# Meeting an Arginine Beside a Greasy Patch: A Minibinder for Ferrous Iron Transport Protein A

How does a small protein hold a surface that asks for two opposite things at once? The site here belongs to ferrous iron transport protein A from Verrucomicrobiota, part of a bacterial iron uptake system. One of its helices offers a positively charged arginine within reach of nonpolar leucine and methionine side chains. Beside it runs a strand whose backbone can pair with a strand from a partner. A binder must answer charge, grease and backbone together, and a side chain that suits one may offend its neighbour.

All structures and outcomes below are computed, not measured: they are plausible predictions from a structural model, and no experiment has confirmed them.

Target sequence: MNKTKLVHHRLNELPSGSLGIVRQLDNTDAALHRLMAMGMCVGREVKVVRQGNPLIIQLLSARIGVSARLARQVMLELCPAAKQKSQHHAD

Starting binder, a 90-residue minibinder and the first parent sequence: MNLKEISKKEFKKYLDGIDYDKLDVSEEYDIDGVEGKTFVFPNPNDEDTDIVLFLLEKNGKYWVYEVIVKTEEQMKVKKEAIEAVKKASQ

In silico complex, binder last:
């Protein structure tokens, strides 16, 4: 059984159109409290609408821009239907 | 509340002037015909508050509202700004 440890991605690394489930928040940054108040929590589904700074996500019914700095602090597990984890230079 | 109607040119100037290196989060929405953007920056002088900029438009009119508020009060202020634009645009 190969490991495949859980494959987590930073929010800023996912291609546009990706769906992911929040698995870890590094909440030592006060600005993450704002995202959490908007509904970002472990287990939440997030769609990446457009990468950039800010990167644009869909979270519940809200469309939110997240700074690149904060996006690196959010770890997601890709949903199986999300395909854009292209192997060539997807950053 | 000091909601201010501004020209389209001024509105674009606010958008072009957003300091994305200092931005924490932003939001885009369309609520009751008010198209809005919210930009949230940390307050360097008070970690309990944020500097929040609202840029709103409805019916060809444009509005700005900038305020320093606690994080937990931002949704209330957003609702108040949207209601004020709705009333001012009647």
């Amino acid at each position: 059984m190969n490991k495949t440890k859980l494959v987590h991605h930073r929010l800023n690394e996912l291609p546009s159109g990706s769906l992911g489930i929040v698995r870890q928040l590094d909440n030592t940054d006060a600005a993450l409290h704002r995202l959490m108040a908007m509904g970002m929590c472990v287990g939440r589904e997030v769609k990446v609408v457009r990468q950039g700074n800010p990167l644009i996500i869909q979270l519940l019914s809200a469309r939110i821009g997240v700074s690149a700095r904060l996006a690196r602090q959010v770890m997601l597990e890709l949903c199986p239907a999300a395909k854009q984890k292209s192997q060539h230079h997807a950053d | 509340m000091n909601l201010k109607e501004i020209s389209k040119k001024e509105f674009k100037k606010y958008l072009d002037g957003i300091d994305y290196d200092k931005l924490d989060v932003s939001e885009e929405y369309d609520i009751d015909g008010v198209e809005g953007k919210t930009f949230v920056f940390p307050n360097p002088n008070d970690e309990d508050t944020d500097i929040v900029l609202f840029l709103l438009e409805k019916n060809g009119k444009y509005w700005v509202y900038e305020v320093i508020v606690k994080t937990e009060e931002q949704m209330k202020v957003k609702k108040e700004a949207i209601e004020a634009v709705k009333k001012a645009s009647q």

## The pairing strand and the loop facing Arg34

Problem: The binder's first strand runs along the target's strand, and its Glu27 lightly touches target Ala62, Arg63 and Ile64. What happens if a charged side chain becomes a nonpolar one? The mutant combines glutamate 27 to methionine with glutamate 35 to glutamine, the latter at a position that touches nothing on the target.

Solution: The modelled interface holds level, so the parent sequence stays as it was. Met27 now packs against target Met38 and Ile64, while Gln35 remains without contact. The new nonpolar packing suits its neighbours, but the contacts do not explain why it brings no overall gain.

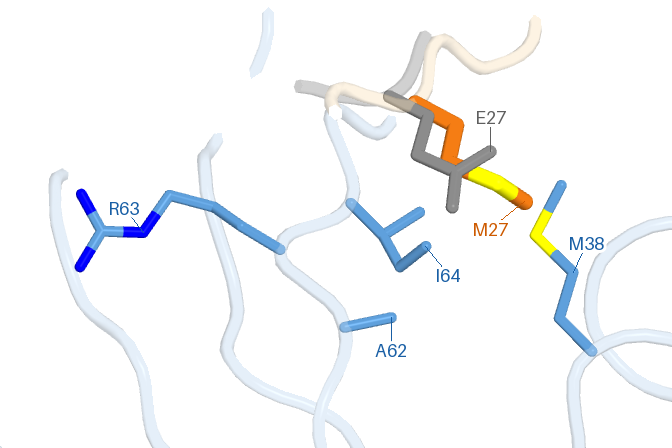
Glutamate 27 to methionine near target Met38, Ala62, Arg63 and Ile64, with the old side chain gray, the new one orange and the target's residues blue. In every panel, a dashed line is a polar contact in that particular model; some don't hold up in repeat predictions, and the text doesn't count them.

Problem: A binder loop passes close to target Arg34. Asp50 brushes that arginine, and Asp48 touches nothing. Should the loop keep its acids? This mutant changes aspartate 48 to asparagine and aspartate 50 to proline.

Solution: The modelled interface improves greatly, and the mutant becomes the parent sequence. Pro50 packs on Arg34, Asn48 still makes no contact, Glu47 gains a backbone hydrogen bond to Arg34, and Glu27 settles on Ile64. Proline is rigid and nonpolar, so it may steady the loop against the arginine's side chain, though the two changes came together.

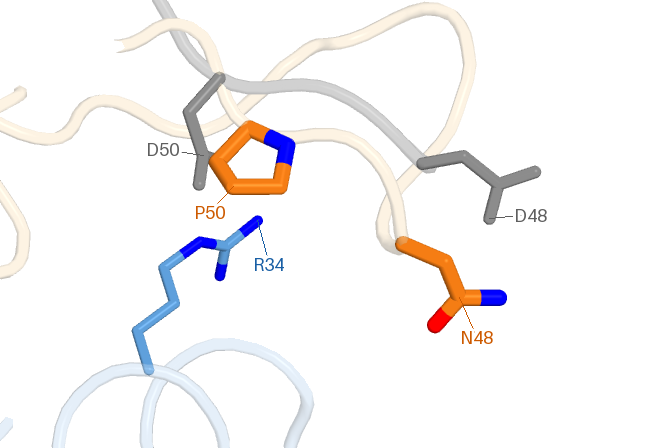
Aspartate 50 to proline and aspartate 48 to asparagine, shown with target Arg34.

Problem: Binder Asp24 packs on target Ala31 and Arg34, forms salt bridges with Arg34 and Arg69, and pairs backbone to backbone with Ser67. Does one more carbon in the acid matter? The mutant pairs aspartate 24 to glutamate with glutamate 27 to methionine, whose old side chain now packs on Ile64.

Solution: Again the modelled interface improves by a wide margin, giving a new parent sequence. Glu24 keeps Ala31, the Ser67 pairing and the Arg34 salt bridge, but gives up Arg69. Met27 reaches Met38 and Ile64, Thr71 gains a hydrogen bond to Arg34, and Gln74 packs there too. Nonpolar packing by Met27 probably helps, but the share owed to each change is unknown.

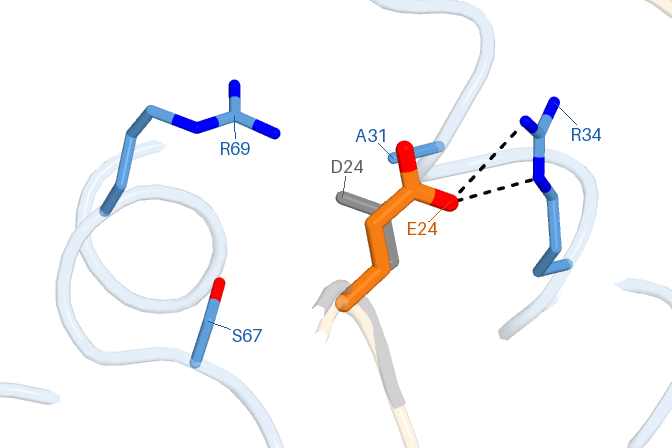
Aspartate 24 to glutamate, with target Ala31, Arg34, Ser67 and Arg69.

## The strand's neighbours: the loop at Pro54 and the second helix

Problem: Leu23 packs on target Pro54, Val25 sits against Arg34, Leu35 and Met38, and Thr71, on the binder's second helix, packs on His33 and Arg34 and hydrogen-bonds to Arg34. Could other side chains fill these places? Here leucine 23 becomes aspartate, valine 25 methionine and threonine 71 tyrosine.

Solution: The modelled interface deteriorates severely, and the parent sequence is kept. The model no longer places the binder with confidence, so no new contacts can be read. One likely contributor is the charge on Asp23, a poor exchange for leucine against a proline, but three changes share the result.

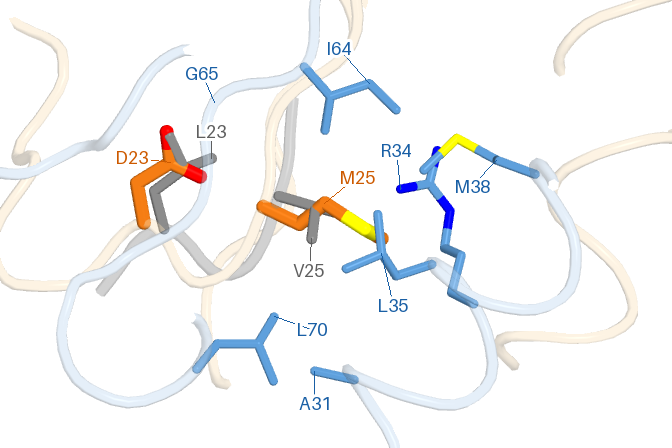
Valine 25 to methionine and leucine 23 to aspartate, around target Arg34, Leu35, Met38 and neighbouring residues.

Problem: Met27 packs on target Met38 and Ile64, and Glu28 pairs through its backbone with Arg63. Can this stretch carry positive charge? The mutant takes methionine 27 to lysine and glutamate 28 to arginine.

Solution: A severe loss follows in the modelled interface, and the parent sequence stands. Yet Lys27 still packs on Met38 and Ile64, adding Ala62, and Arg28 keeps its backbone pairing. What disappears lies elsewhere: Thr71 loses His33 and its hydrogen bond to Arg34, and Gln74 leaves Arg34. Adding two positive charges close to Arg63 probably creates repulsion.

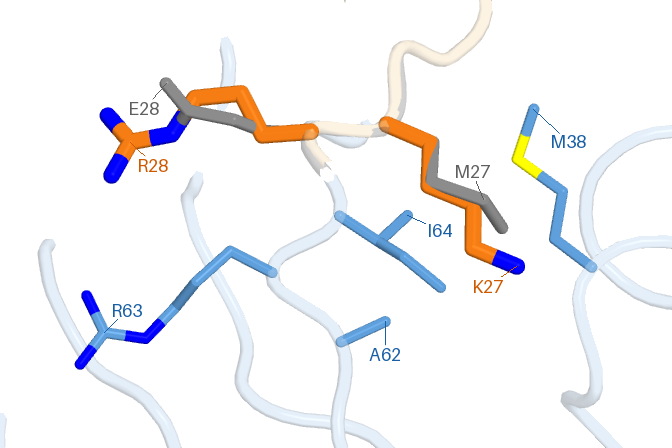
Methionine 27 to lysine and glutamate 28 to arginine, with target Met38, Ala62, Arg63 and Ile64.

Problem: Tyr20 packs on Pro54. Glu24 holds Ala31, Arg34 and Ser67, and Ser26 pairs with Gly65 through its backbone while its side chain hydrogen-bonds to the same glycine's backbone. How much does the exact polar group count? The changes are tyrosine 20 to glutamate, glutamate 24 to glutamine and serine 26 to aspartate.

Solution: The modelled interface deteriorates drastically, leaving the parent sequence in place. The binder's position becomes uncertain, and none of the three residues has a dependable contact. Glutamine is close to glutamate in size but carries no charge, so it cannot form the salt bridge to Arg34; that may be part of the cause.

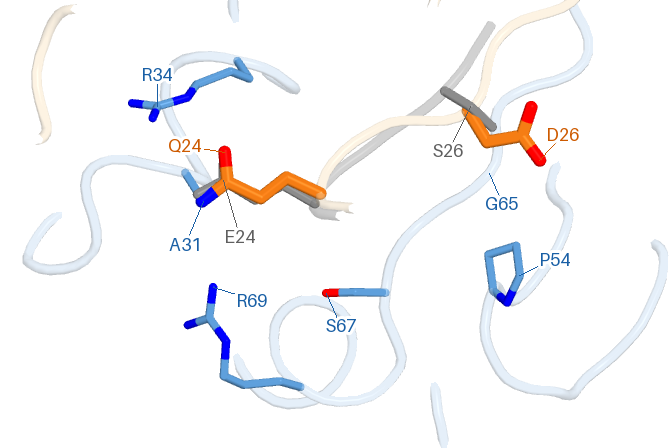
Glutamate 24 to glutamine and serine 26 to aspartate, laid onto the earlier design's pose, near target Arg34, Gly65 and Ser67.

## The strand's nonpolar face and the loop at Ala30

Problem: Val25 packs on Arg34, Leu35 and Met38; Glu47 packs on Ala30 and hydrogen-bonds to Arg34 through its backbone. Would more nonpolar surface help at both? The mutant has valine 25 to isoleucine and glutamate 47 to leucine.

Solution: Greatly worse is the prediction for this interface, so the parent sequence remains. Ile25 keeps all three partners, and Leu47 keeps the backbone bond but not Ala30. Further off, Met27 loses Ile64, Val40 loses Arg34 and Thr71 loses His33. Isoleucine is larger than valine, and the extra bulk may disturb a close fit.

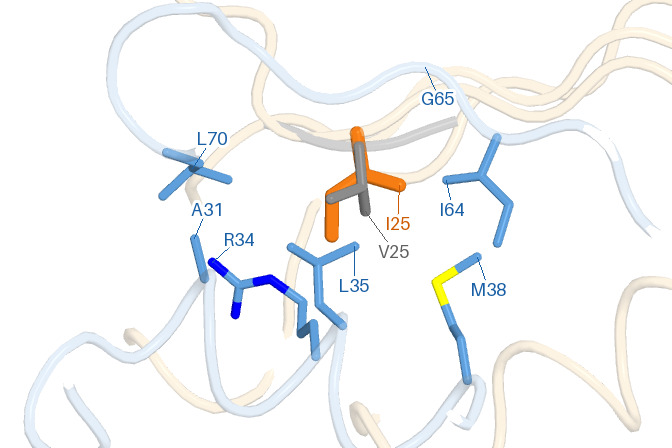
Valine 25 to isoleucine, with target Arg34, Leu35, Met38 and nearby residues.

Problem: Met27 touches Met38 and Ile64, while Glu47 has Ala30 and its backbone bond to Arg34. Is any nonpolar side chain good enough at 27? This mutant tries methionine 27 to leucine with glutamate 47 to isoleucine.

Solution: The modelled interface again falls far below that of the parent sequence, which is retained. Leu27 holds Met38 but not Ile64, whereas Ile47 preserves both of its predecessor's contacts. Val40 and Gln74 leave Arg34, and Thr71 leaves His33. Leucine is shorter than methionine, which may be why it fails to span both partners.

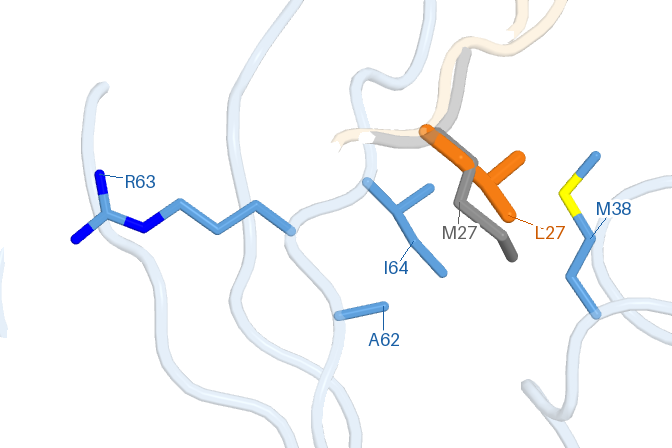
Methionine 27 to leucine, with target Met38, Ala62, Arg63 and Ile64.

Problem: Glu28 pairs with Arg63 through its backbone, and Pro42 lightly touches Arg34. If the backbone makes the bond, is the side chain free to vary? The changes are glutamate 28 to isoleucine and proline 42 to valine.

Solution: The modelled interface collapses, and the parent sequence is unchanged. No trustworthy placement remains, so the fate of the pairing cannot be judged. Isoleucine removes a negative charge near Arg63, which may weaken the attraction, but valine 42 shares the blame.

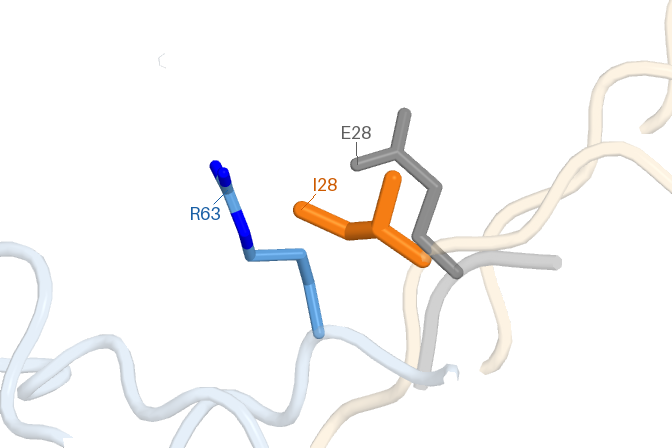
Glutamate 28 to isoleucine, with target Arg63.

Problem: Val25 lies against Arg34, Leu35 and Met38, and Pro50 packs on Arg34. With an arginine so near, might an acid serve at 25? The mutant joins valine 25 to aspartate with proline 50 to glutamine.

Solution: It is a heavy loss for the modelled interface, and the parent sequence carries on. The binder is no longer confidently placed. An aspartate would set charge against nonpolar Leu35 and Met38, a likely penalty even with Arg34 close by, though the loss of Pro50 may matter too.

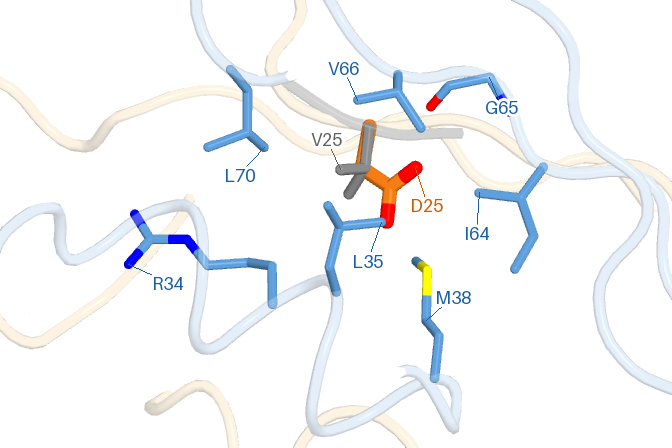
Valine 25 to aspartate, laid onto the earlier design's pose, with target Arg34, Leu35, Met38 and surrounding residues.

Problem: Glu47 packs on Ala30 and bonds to Arg34 through its backbone; Thr71 packs on His33 and Arg34 and hydrogen-bonds to the latter. Would a salt bridge from the helix do better? Here glutamate 47 and threonine 71 both become aspartate.

Solution: The modelled interface deteriorates greatly, so the parent sequence is kept. Asp71 does form a salt bridge with Arg34, but loses His33. Asp47 has no lasting contact, and Gln74 leaves Arg34. One new charge pair apparently does not repay the lost contacts around it.

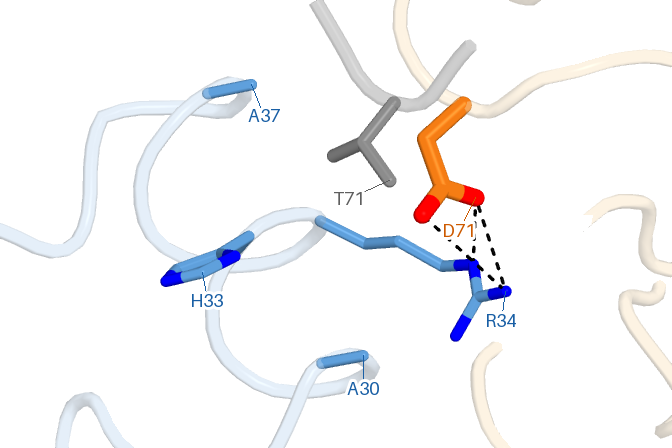
Threonine 71 to aspartate, with target Ala30, His33, Arg34 and Ala37.

Problem: Leu23 packs on Pro54, and Glu24 joins Ala31, Arg34 and Ser67. Can a positive charge replace the leucine while the neighbouring acid is shortened? The mutant changes leucine 23 to lysine and glutamate 24 to aspartate.

Solution: Far poorer is the verdict on the modelled interface, and the parent sequence stays. Neither residue can be placed reliably. Aspartate 24 was present in the starting design, where it made good contacts, so it is not unworkable in itself; lysine's charge may suit Pro54 less well than leucine did.

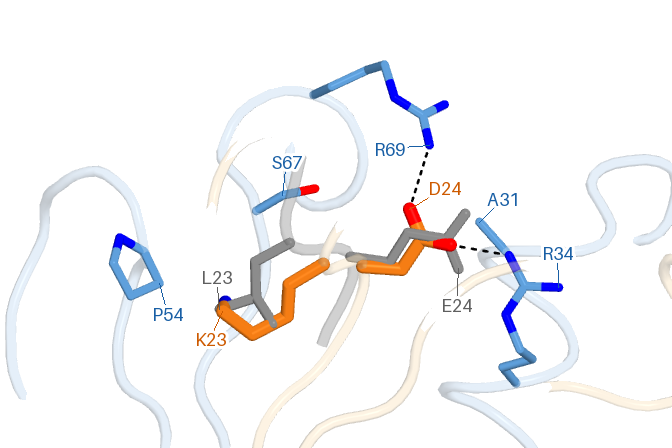
Glutamate 24 to aspartate and leucine 23 to lysine, with target Ala31, Arg34, Pro54, Ser67 and Arg69.

## The second helix near Met38, and Glu24 once more

Problem: Gln74 packs on Arg34 from the second helix, while Leu56 and Lys78 touch nothing on the target. What does a less polar helix do? The changes are leucine 56 to phenylalanine, glutamine 74 to leucine and lysine 78 to methionine.

Solution: The modelled interface improves clearly, and this mutant becomes the parent sequence. Leu74 only grazes Arg34 and Met38, but neighbouring Met75 now packs on Met38. Phe56 and Met78 stay clear of the target. More nonpolar surface near Met38 is a reasonable explanation, without singling out one change.

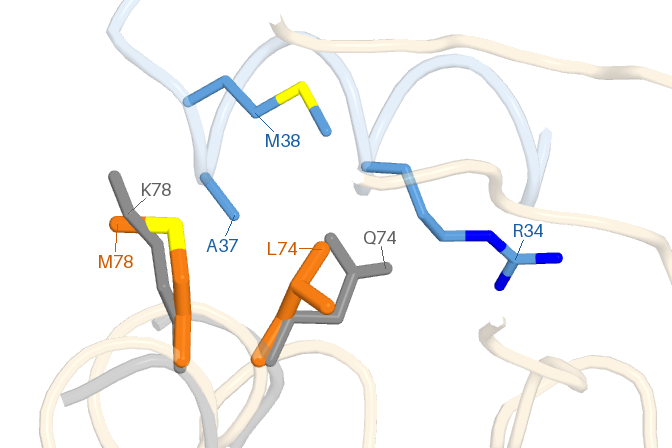
Glutamine 74 to leucine and lysine 78 to methionine, with target Arg34, Ala37 and Met38.

Problem: Glu24 has its salt bridge to Arg34, its packing on Ala31 and its pairing with Ser67, and Glu47 has Ala30 and a backbone bond to Arg34. What if the charge at 24 is reversed? The mutant carries glutamate 24 to arginine and glutamate 47 to alanine.

Solution: The modelled interface deteriorates profoundly, and the parent sequence holds its place. Confidence in the binder's position is lost, along with both sets of contacts. An arginine at 24 would face target Arg34 with like charge, so repulsion is a likely factor.

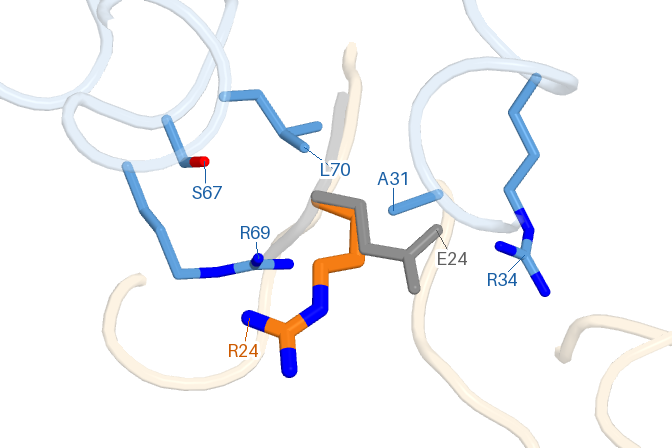
Glutamate 24 to arginine, with target Ala31, Arg34, Ser67, Arg69 and Leu70.

## The outlying positions and the tip of the loop

Problem: Phe39 and Gln90 both lie out of the target's reach. Can such positions still influence binding? The mutant has phenylalanine 39 to tyrosine and glutamine 90 to asparagine.

Solution: The modelled interface is practically unchanged, and the parent sequence is retained. Tyr39 and Asn90 touch nothing on the target either. Both are modest changes in polarity or size, made where the target cannot feel them directly.

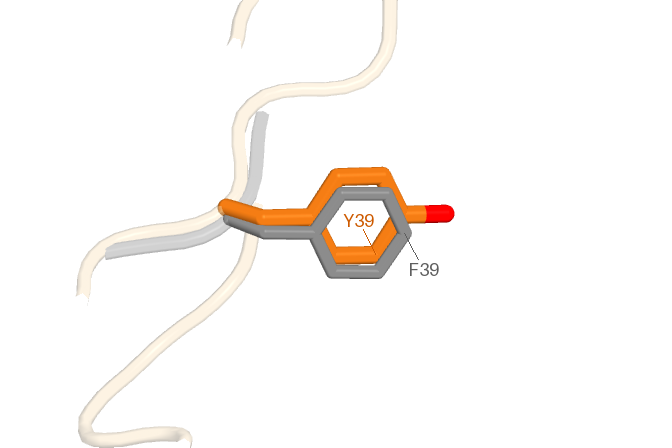
Phenylalanine 39 to tyrosine, with no target residue close enough to be drawn.

Problem: Tyr14, on the first helix, and Lys58, on the third strand, are also without target contacts. Does their chemistry matter? This mutant takes tyrosine 14 to histidine and lysine 58 to arginine.

Solution: No real difference appears in the modelled interface, so the parent sequence remains. His14 and Arg58 make no contact, and arginine keeps lysine's positive charge, so little should change at the interface.

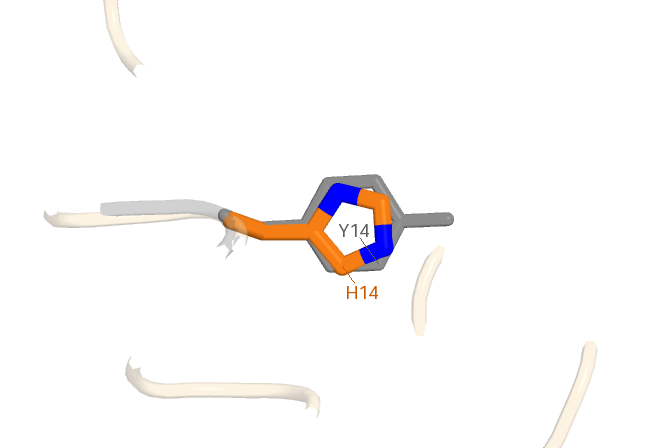
Tyrosine 14 to histidine, with no target residue close enough to be drawn.

Problem: Glu35, Phe39 and Gln90 all sit away from the target. Would a reversed charge be felt from there? The changes are glutamate 35 to lysine, phenylalanine 39 to tyrosine and glutamine 90 to asparagine.

Solution: The modelled interface stays about where it was, as does the parent sequence. None of the new residues meets the target. At this distance, even a switch from negative to positive seems to have little effect.

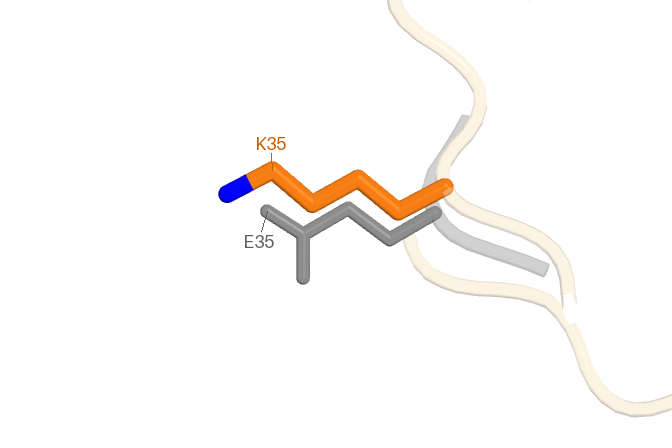
Glutamate 35 to lysine, with no target residue close enough to be drawn.

Problem: Asn48 lightly touches Arg34, and Met75 packs on Met38. Could large aromatic side chains capture more surface? The mutant combines asparagine 48 to tryptophan with methionine 75 to tyrosine.

Solution: The modelled interface deteriorates, clearly though not drastically, and the parent sequence is kept. Trp48 packs on Ala30 and His33, and Leu74 gains Met38, but Tyr75 merely skims Ala37. Losing methionine's nonpolar packing on Met38 may outweigh the tryptophan's new contacts.

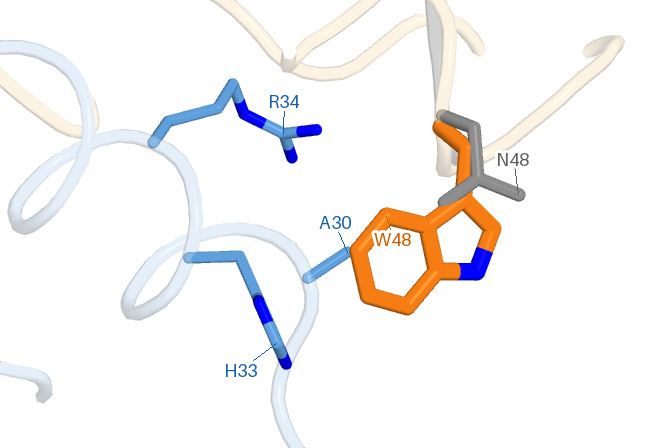
Asparagine 48 to tryptophan, with target Ala30, His33 and Arg34.

## The whole interface

The best design overall is the mutant that brought in Phe56, Leu74 and Met78, built on the earlier Glu24, Met27, Asn48 and Pro50. Its interface is predicted with confidence and ranks far above that of the starting design.

Final binder sequence: MNLKEISKKEFKKYLDGIDYDKLEVSMEYDIDGVEGKTFVFPNPNDENTPIVLFLFEKNGKYWVYEVIVKTEELMKVMKEAIEAVKKASQ

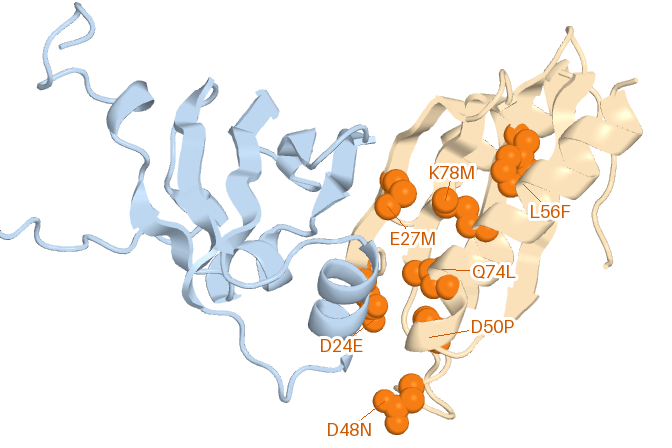
The whole final complex, with the target pale blue, the binder pale orange and the side chains that differ from the start shown as orange spheres.

What, then, does this target want from a binder? The predictions favor a first strand that pairs with target Arg63, Gly65 and Ser67 while its side chains alternate in character. Position 24 wants an acid for Arg34: glutamate belongs to the best design, aspartate worked in the start, and mutants with glutamine or arginine fared badly. Position 25 wants a compact nonpolar valine against Leu35 and Met38, since every mutant with methionine, isoleucine or aspartate there lost heavily. Position 27 favors methionine, which reaches both Met38 and Ile64. Ser26 and Glu28 are best left alone, though their replacements were never tested singly.

Around the strand, Tyr20 and Leu23 suit Pro54, and charged substitutes accompanied losses. Pro50 packs on Arg34, and Glu47 belongs beside Ala30; all four of its replacements came with large losses, always in company. On the second helix, threonine 71 serves His33 and Arg34, and methionine 75 serves Met38.

The predictions advise against placing positive charge near Arg34 or Arg63, charge against the nonpolar patch, or extra bulk at position 25. Positions without target contact, such as 14, 35, 39, 58 and 90, tolerated the changes tried. Nearly all these mutants changed several residues at once, so each lesson is a lead to be tested one change at a time.